# An antibody Fv against a DUF977 family protein, change by change

An arginine near the end of a target helix stood out at this site, with antibody residues lying against it and hydrogen bonding to its backbone. The target was a DUF977 family protein from the Klebsiella/Raoultella group.

Target sequence: MAKRTQLQKVRDVRRIIDFVKEHGRITTVQVAKMTGLSIKTARLDMQVAQRTGEIVRYGRLGLFRDLRATIDFDLANYDGRKNVGGCVENCMVEEAQM

Starting Fv: VH: QVQLVQSGAEVKKPGASVKVSCKASGYDFTDYNINWMRQAPGQGLEWMGWILALLGTTKYADKFQGRVTFTLDTSISTAYMELSRLRSDDTAVYYCARADDDSDGLAYWGQGTLVTVSS VL: DVVMTQSPLSLPVTLGQPASISCRSSQSWPQGILSMYLHWYLQKPGQSPQLLIYKASNRASGVPDRFSGSGSGTDFTLKISRVEAEDVGVYYCMQNLLPPYTFGQGTKLEIK

Modelled complex:
């Protein structure tokens, strides 16, 4: 199959940024699902989105709206040690998990 | 193989402008920022900013805001850095560089462009 | 601005002996995120800088295993287990988490 056009790349990257600004976070699996791209291509587009300086990458946890969002994510997961026996209420999900 | 090739050395007088080019090859030019650094003789490295070819967005270090402009010609995979109102303390080697995938470290550097500002 | 402070600034070393370079940031982050954006470069005499260590502890392609990086929080260290003649140059740490991206002052390693 032919590679995406430059306009398609811009659209996909903009969708990633807009999603992060609206929802606070995006993972590689979410990008792949949203765009129909392979995991490898989704990762590359997330790197481009990060390089715009509009959002921040936090390791394998994905892209976050800003550094404050990474702190809030960590604090929510710290508080998530409440005594829930299953993954129903307070499960931590890494970027690559479905 | 990723390559960044810069334009040649320049000699300028105070008050003039200089435009340094950085021609990229070996990769999709629109997927990466081009970072610009400088290094005064015998001194350390100083980051000036970056430009992203895909979106045309720029970030300038505050020190250079208002004096530096980054531009592109994507048809020839080339980035440009223009520094205006030159002073003698702008004498430096200017570098373009690109990050590696996943590392975010600047893995690929141009050969450097000496800009000399003397009265 | 995040200030990166290197120590020492001049490092004469006998061939075959270990060397250690310190890099400290002026800011800290509770989750240690700075280590994901802390990189080391070597500038050999007359050359452009080359990436040596990325994300605090990962060797770049082609870098010998005598080089290692470590650290977290605000304090990072580059170590050379046995210094060789080809290791001569100026070592820089760099952060690219917060613009302006900043380099340390450089550590000049020389063979004494």
């Amino acid at each position: 199959m032919a590679k995406r056009t430059q306009l398609q790349k811009v659209r996909d990257v903009r969708r990633i940024i807009d999603f992060v600004k609206e929802h606070g976070r995006i993972t590689t699996v979410q990008v792949a699902k949203m765009t129909g791209l392979s995991i490898k291509t989704a990762r590359l587009d997330m790197q481009v989105a990060q390089r715009t300086g509009e959002i921040v990458r936090y390791g394998r946890l994905g892209l976050f709206r800003d550094l404050r969002a990474t702190i809030d994510f960590d604090l929510a997961n710290y508080d998530g040690r409440k005594n829930v026996g299953g993954c129903v209420e307070n499960c931590m999900v890494e970027e690559a998990q479905m | 193989q990723v390559q960044l090739v810069q334009s040649g050395a320049e000699v300028k007088k105070p008050g003039a402008s200089v435009k340094v080019s950085c021609k990229a090859s070996g990769y999709d030019f629109t997927d990466y920022n081009i970072n610009w650094m400088r290094q005064a003789p015998g001194q350390g490295l100083e980051w000036m900013g970056w430009i992203l070819a895909l979106l045309g967005t720029t970030k300038y270090a505050d020190k250079f805001q208002g004096r530096v402009t980054f531009t592109l010609d994507t048809s020839i995979s080339t980035a440009y850095m223009e520094l205006s109102r030159l002073r003698s303390d702008d004498t430096a080697v200017y570098y373009c560089a690109r990050a590696d995938d996943d590392s975010d470290g600047l893995a690929y550097w141009g050969q450097g462009t000496l800009v000399t500002v003397s009265s | 601005d995040v200030v990166m402070t290197q120590s020492p600034l001049s490092l004469p070393v006998t061939l075959g002996q270990p060397a250690s370079i310190s890099c400290r940031s002026s800011q800290s982050w509770p989750q240690g995120i700075l280590s994901m954006y802390l990189h080391w470069y070597l500038q050999k005499p007359g050359q452009s800088p080359q990436l040596l260590i990325y994300k605090a502890s990962n060797r770049a392609s082609g870098v010998p295993d005598r080089f290692s990086g470590s650290g977290s929080g605000t304090d990072f260290t580059l170590k050379i287990s046995r210094v060789e003649a080809e290791d001569v140059g100026v070592y820089y740490c760099m952060q690219n988490l917060l613009p302006p991206y900043t380099f340390g002052q450089g550590t000049k390693l020389e063979i004494k």

Nothing here was measured; every structure and outcome was predicted. HC and LC mark the antibody's heavy and light chains, each numbered sequentially, and residues without either label belong to the target.

At the start, HC Asp31, HC Tyr32, HC Asn33 and HC Trp50 surrounded that arginine, Arg51. Leucines in HC CDR2 covered a patch including Val10, Val13 and Val48, while the LC lay across Tyr58 and Leu67.

## Trial 1: LC methionine 36 to leucine

The prediction flagged this change as probably tighter than the starting design, and it became the running best. In CDR1, the methionine had touched Tyr58 and Gly59, whereas leucine kept only Tyr58. Elsewhere, HC Leu52 reached Arg51 and LC Tyr37 gained a hydrogen bond to Gln50, so the benefit may have come from how the surrounding interface settled.

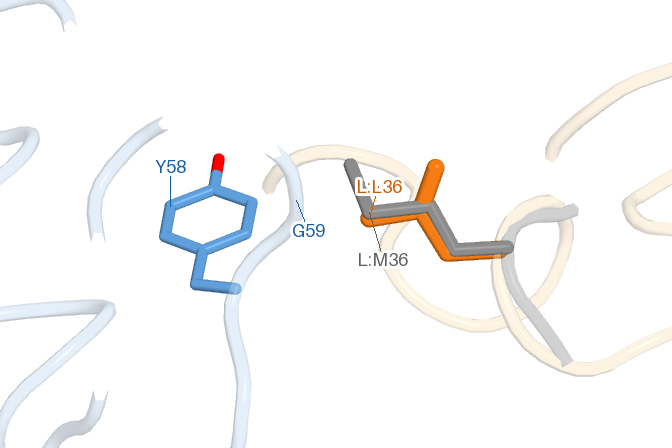
LC methionine 36 (gray) to leucine (orange), with the target's Tyr58 and Gly59 in blue. Each close-up shows one of several predicted models, with close polar atoms joined by dashes; the description keeps to bonds found in a majority of the models.

## Trial 2: HC tyrosine 32 to phenylalanine

In the phenylalanine variant, predicted binding was about as strong as in the running best, which stayed unchanged. Either ring rested against Arg51 from CDR1, suggesting that the hydroxyl mattered little. Other contacts were traded: HC Thr30 gained a hydrogen bond to Lys9, for instance, while HC Asp101 lost its salt bridge to Arg51.

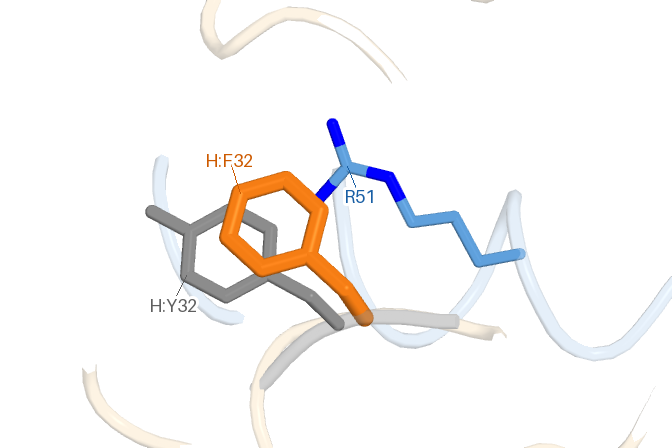
HC tyrosine 32 to phenylalanine, beside Arg51.

## Trial 3: HC aspartate 102 to tyrosine

The tyrosine variant was predicted to bind worse than the running best and was dropped. This CDR3 aspartate had hydrogen bonded to Gln47. Tyrosine leaned on Met98 instead, and HC Leu52 left Arg51. Touching the target's last residue was apparently a poor substitute for the polar contact.

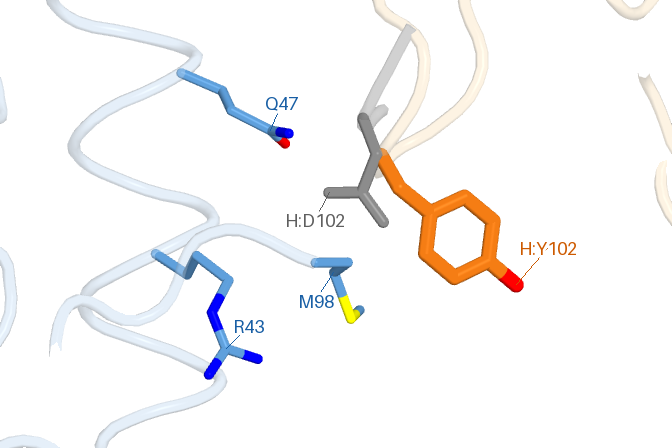
HC aspartate 102 to tyrosine, with Arg43, Gln47 and Met98.

## Trial 4: HC aspartate 104 to arginine

The prediction flagged arginine here as probably far looser than the running best. The aspartate, also in CDR3, had hydrogen bonded to Gln50, but the variant could not be placed reliably on the target. A long, positive side chain would plausibly be unwelcome so near Arg51.

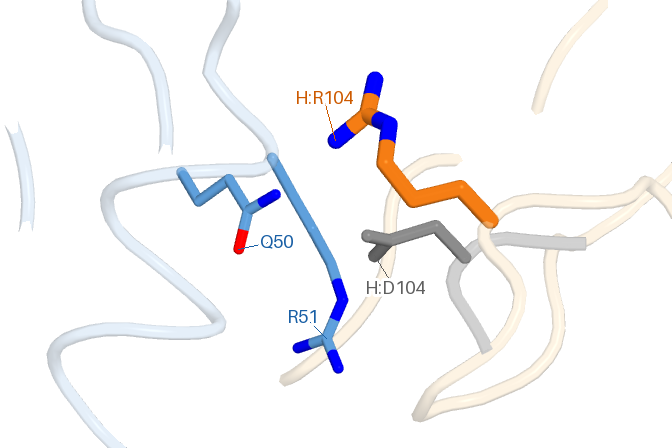
HC aspartate 104 to arginine, with Gln50 and Arg51.

## Trial 5: HC glycine 56 to aspartate

In the aspartate variant, modelled binding was stronger than in the running best, and the change was carried forward. Neither residue made a lasting target contact from this CDR2 position. Its neighbour HC Leu55 gained Thr52, while LC Pro30 lost Ile71. An effect on loop shape or charge was possible, but the contacts did not explain the gain.

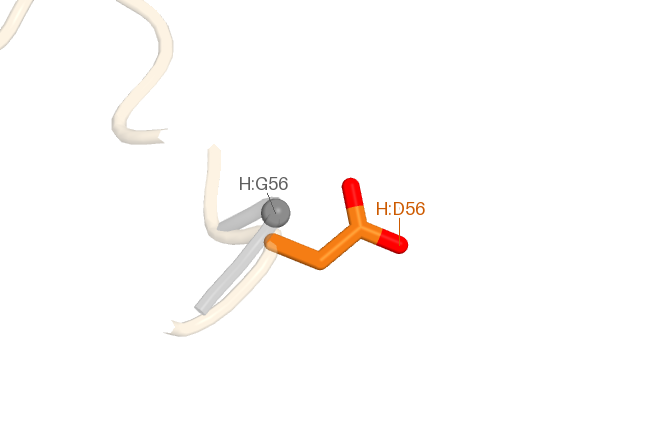
HC glycine 56 to aspartate, with no target residue near enough to draw.

## Trial 6: LC leucine 36 to arginine

The arginine variant was expected to bind about as well as the running best, so leucine stayed. Arginine still lay against Tyr58 and added a hydrogen bond to Thr70, and neighbouring LC residues picked up Ile71 and Leu67. Losses may have cancelled those gains: LC Gln31 let go of Tyr58 and Thr70, and HC Asp104 lost its hydrogen bond to Gln50.

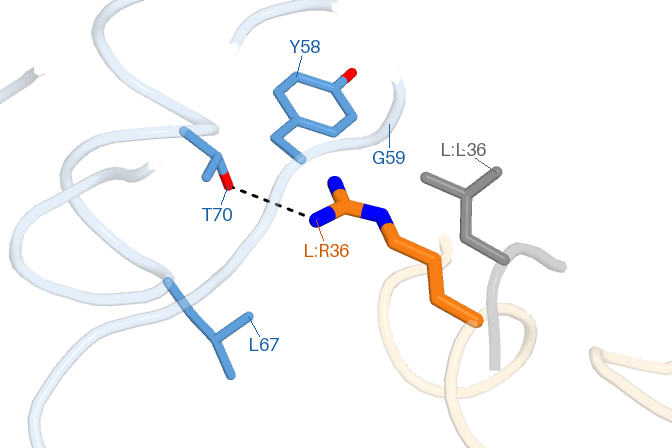
LC leucine 36 to arginine, with Tyr58, Gly59, Leu67 and Thr70.

## Trial 7: LC tyrosine 37 to phenylalanine

This variant was computed to be much looser than the running best. The CDR1 tyrosine had hydrogen bonded to the backbone of Arg57, in a target strand. Phenylalanine gave no trustworthy model of the complex, but since it differs only in lacking the hydroxyl, that bond was the likely loss.

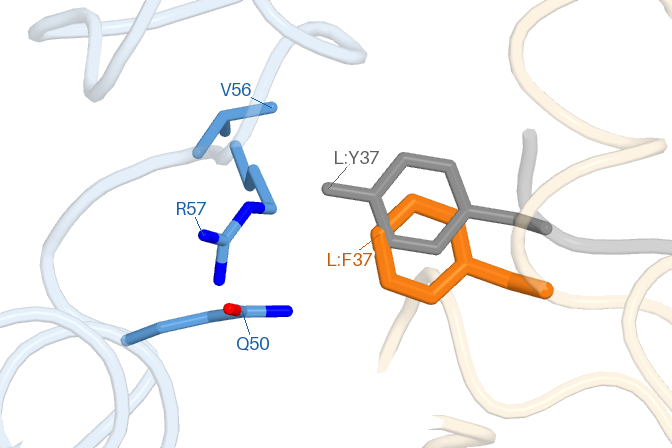
LC tyrosine 37 to phenylalanine, with Gln50, Val56 and Arg57.

## Trial 8: HC tyrosine 32 to threonine

In the threonine variant, computed binding was weaker than in the running best. Threonine still touched Arg51, while HC Asp28 lost its salt bridge to Lys9. Since phenylalanine had been tolerated, the likely difference was the ring, which offers an arginine a broad, flat face.

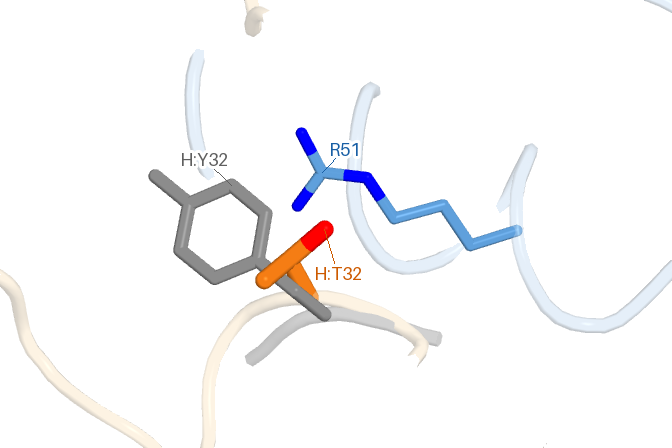
HC tyrosine 32 to threonine, beside Arg51.

## Trial 9: LC tyrosine 37 to glutamine

The glutamine variant was predicted to bind worse than the running best. It lost the bond to the Arg57 backbone and only grazed Gln50. LC Leu36 also came off Tyr58, and new LC contacts with Ile71 and Asp74 did not compensate. Together with phenylalanine, this suggested that the position needed both tyrosine's reach and its polar tip.

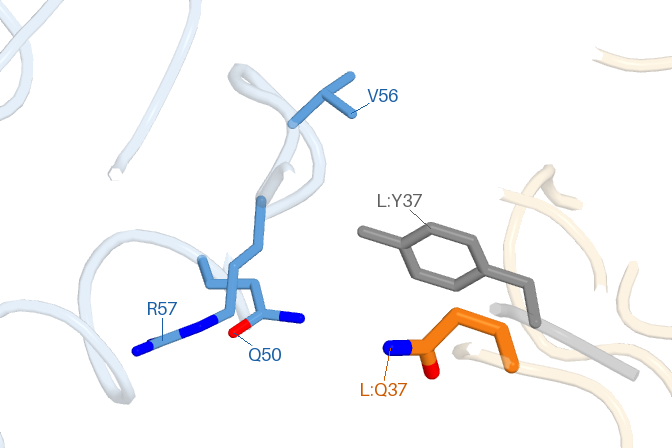
LC tyrosine 37 to glutamine, with Gln50, Val56 and Arg57.

## Trial 10: HC aspartate 31 to asparagine

The prediction flagged asparagine as probably indistinguishable from the running best, and it was not kept. At this CDR1 position, the salt bridge to Lys9 became a hydrogen bond and contact with Val48 disappeared, while the backbone hydrogen bond to Arg51 survived. A neutral polar partner seemed to be enough for Lys9.

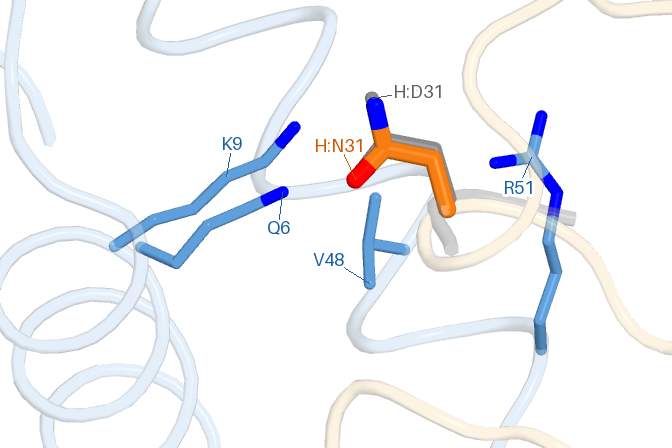
HC aspartate 31 to asparagine, with Gln6, Lys9, Val48 and Arg51.

## Trial 11: HC tyrosine 32 to arginine

In the arginine variant, predicted binding was far weaker than in the running best. No dependable arrangement of the complex emerged. Replacing the ring that lay on Arg51 with another positive charge presumably turned a favorable contact into repulsion.

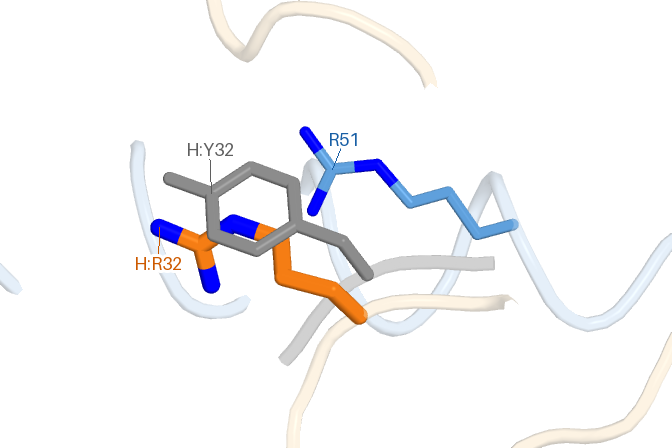
HC tyrosine 32 to arginine, beside Arg51.

## Trial 12: LC leucine 98 to aspartate

The aspartate variant was expected to bind far worse than the running best. This CDR3 leucine had only brushed Leu67, and aspartate found no stable partner. LC Leu97 also lost Leu67, and LC Gln31 lost its hydrogen bond to Thr70, though contacts with Ile71 and Asp74 appeared. A charge beside a hydrophobic patch may have cost much more than the leucine's light contact was worth.

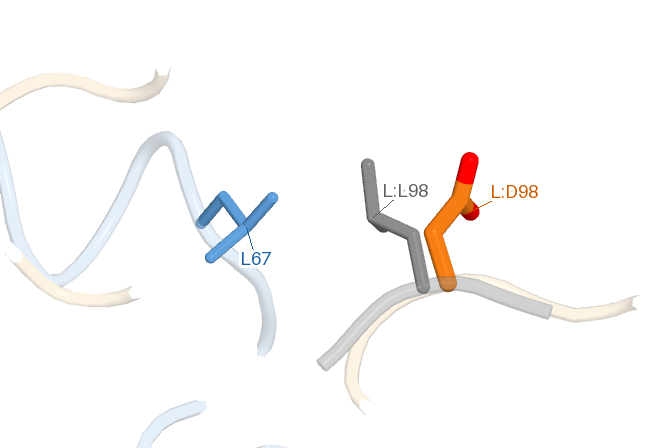
LC leucine 98 to aspartate, beside Leu67.

## Trial 13: HC leucine 55 to valine

Valine came out of the prediction as probably no different from the running best, so leucine remained. From CDR2, leucine had covered Val10 and Thr52, while the shorter valine scarcely reached Thr52. The salt bridge from HC Asp28 to Lys9 also went. The contacts did not explain why these losses were tolerated.

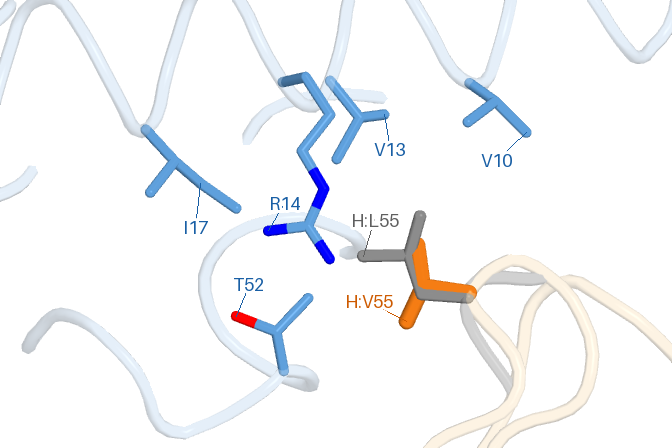
HC leucine 55 to valine, with Val10, Val13, Arg14, Ile17 and Thr52.

## Trial 14: LC leucine 36 to valine

In the valine variant, modelled binding was much weaker than in the running best. Leucine had rested on Tyr58, whereas valine left the binding arrangement uncertain. Methionine, leucine and arginine all reach farther and none branches at the beta carbon, so valine may have been too short or too bulky near the backbone.

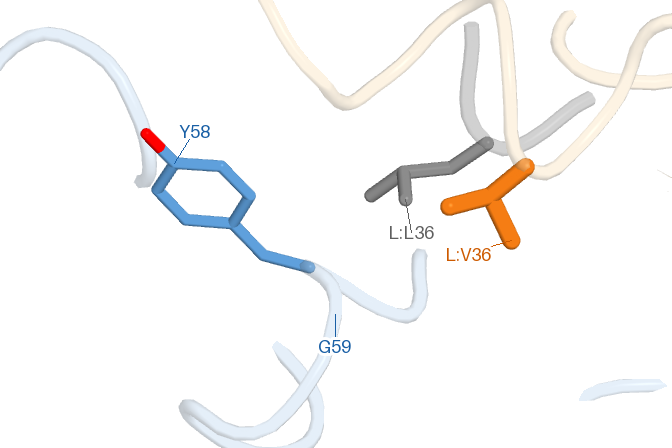
LC leucine 36 to valine, with Tyr58 and Gly59.

## Trial 15: HC aspartate 28 to tyrosine

The tyrosine variant was predicted to bind worse than the running best. The CDR1 aspartate had formed a salt bridge with Lys9, and tyrosine made no persistent contact in its place. That bridge had vanished without penalty in trial 13, so having negative charge nearby may have mattered more than the exact pairing.

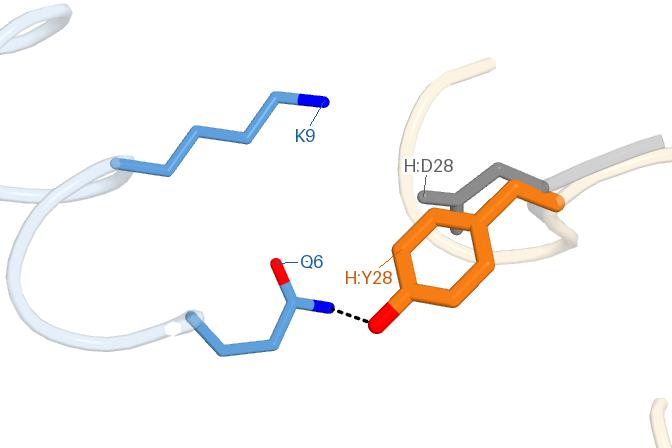
HC aspartate 28 to tyrosine, with Gln6 and Lys9.

## Trial 16: LC glycine 32 to arginine

The prediction flagged this change as probably far tighter than the running best, and it was kept. Glycine had made no consistent contact from CDR1, whereas arginine lay against Asp74. Added surface and complementary charge plausibly helped, although the contact was not modelled as a salt bridge. LC Ile33 gained Thr70 and HC Leu54 shifted from Lys9 to Gln6, while HC Asp28 lost Lys9 and LC Gln31 lost Tyr58.

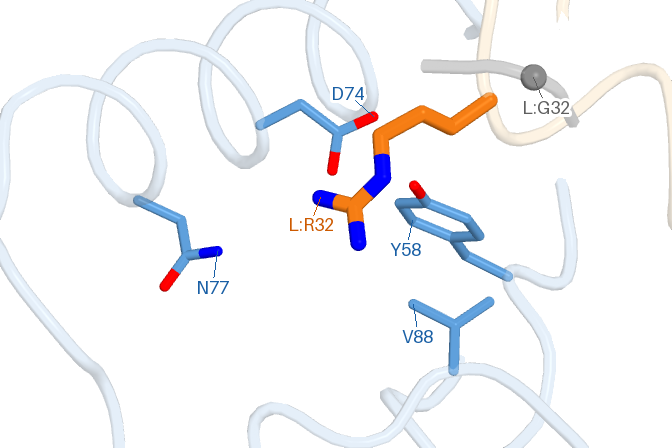
LC glycine 32 to arginine, with Tyr58, Asp74, Asn77 and Val88.

## The final design

The overall best combined LC methionine 36 to leucine, HC glycine 56 to aspartate and LC glycine 32 to arginine. It was predicted to bind far better than the start, with a confidently modelled interface.

Final Fv: VH: QVQLVQSGAEVKKPGASVKVSCKASGYDFTDYNINWMRQAPGQGLEWMGWILALLDTTKYADKFQGRVTFTLDTSISTAYMELSRLRSDDTAVYYCARADDDSDGLAYWGQGTLVTVSS VL: DVVMTQSPLSLPVTLGQPASISCRSSQSWPQRILSLYLHWYLQKPGQSPQLLIYKASNRASGVPDRFSGSGSGTDFTLKISRVEAEDVGVYYCMQNLLPPYTFGQGTKLEIK

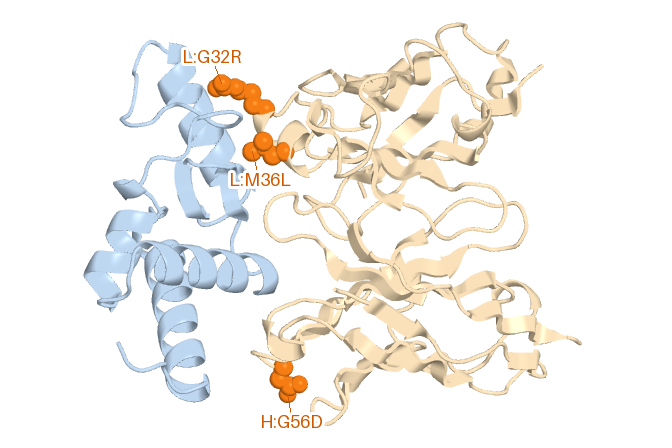
The final complex, with the target pale blue, the antibody pale orange and the changed side chains as orange spheres.

## What this target wanted from a binder

Around Arg51, the predictions favored an aromatic ring at HC 32, supported by hydrogen bonds from HC 31 and HC Asn33 and a salt bridge from HC Asp101. Either aspartate or asparagine at HC 31 served Lys9. Aspartate was preferred to the alternative tried at HC 28, 56, 102 and 104, and HC Asp104 ended up engaging both Gln50 and Arg57. The tryptophan and leucines of HC CDR2 covered Thr52 and Val10, with valine tolerated at HC 55.

On the LC side, the predictions favored tyrosine at LC 37 for the Arg57 backbone and Gln50, leucine or arginine at LC 36 against Tyr58, leucine at LC 98 beside Leu67, and arginine at LC 32 reaching Asp74. They argued most strongly against positive charge near Arg51, negative charge beside Leu67, a short beta-branched residue at LC 36, and removing the hydroxyl of LC Tyr37.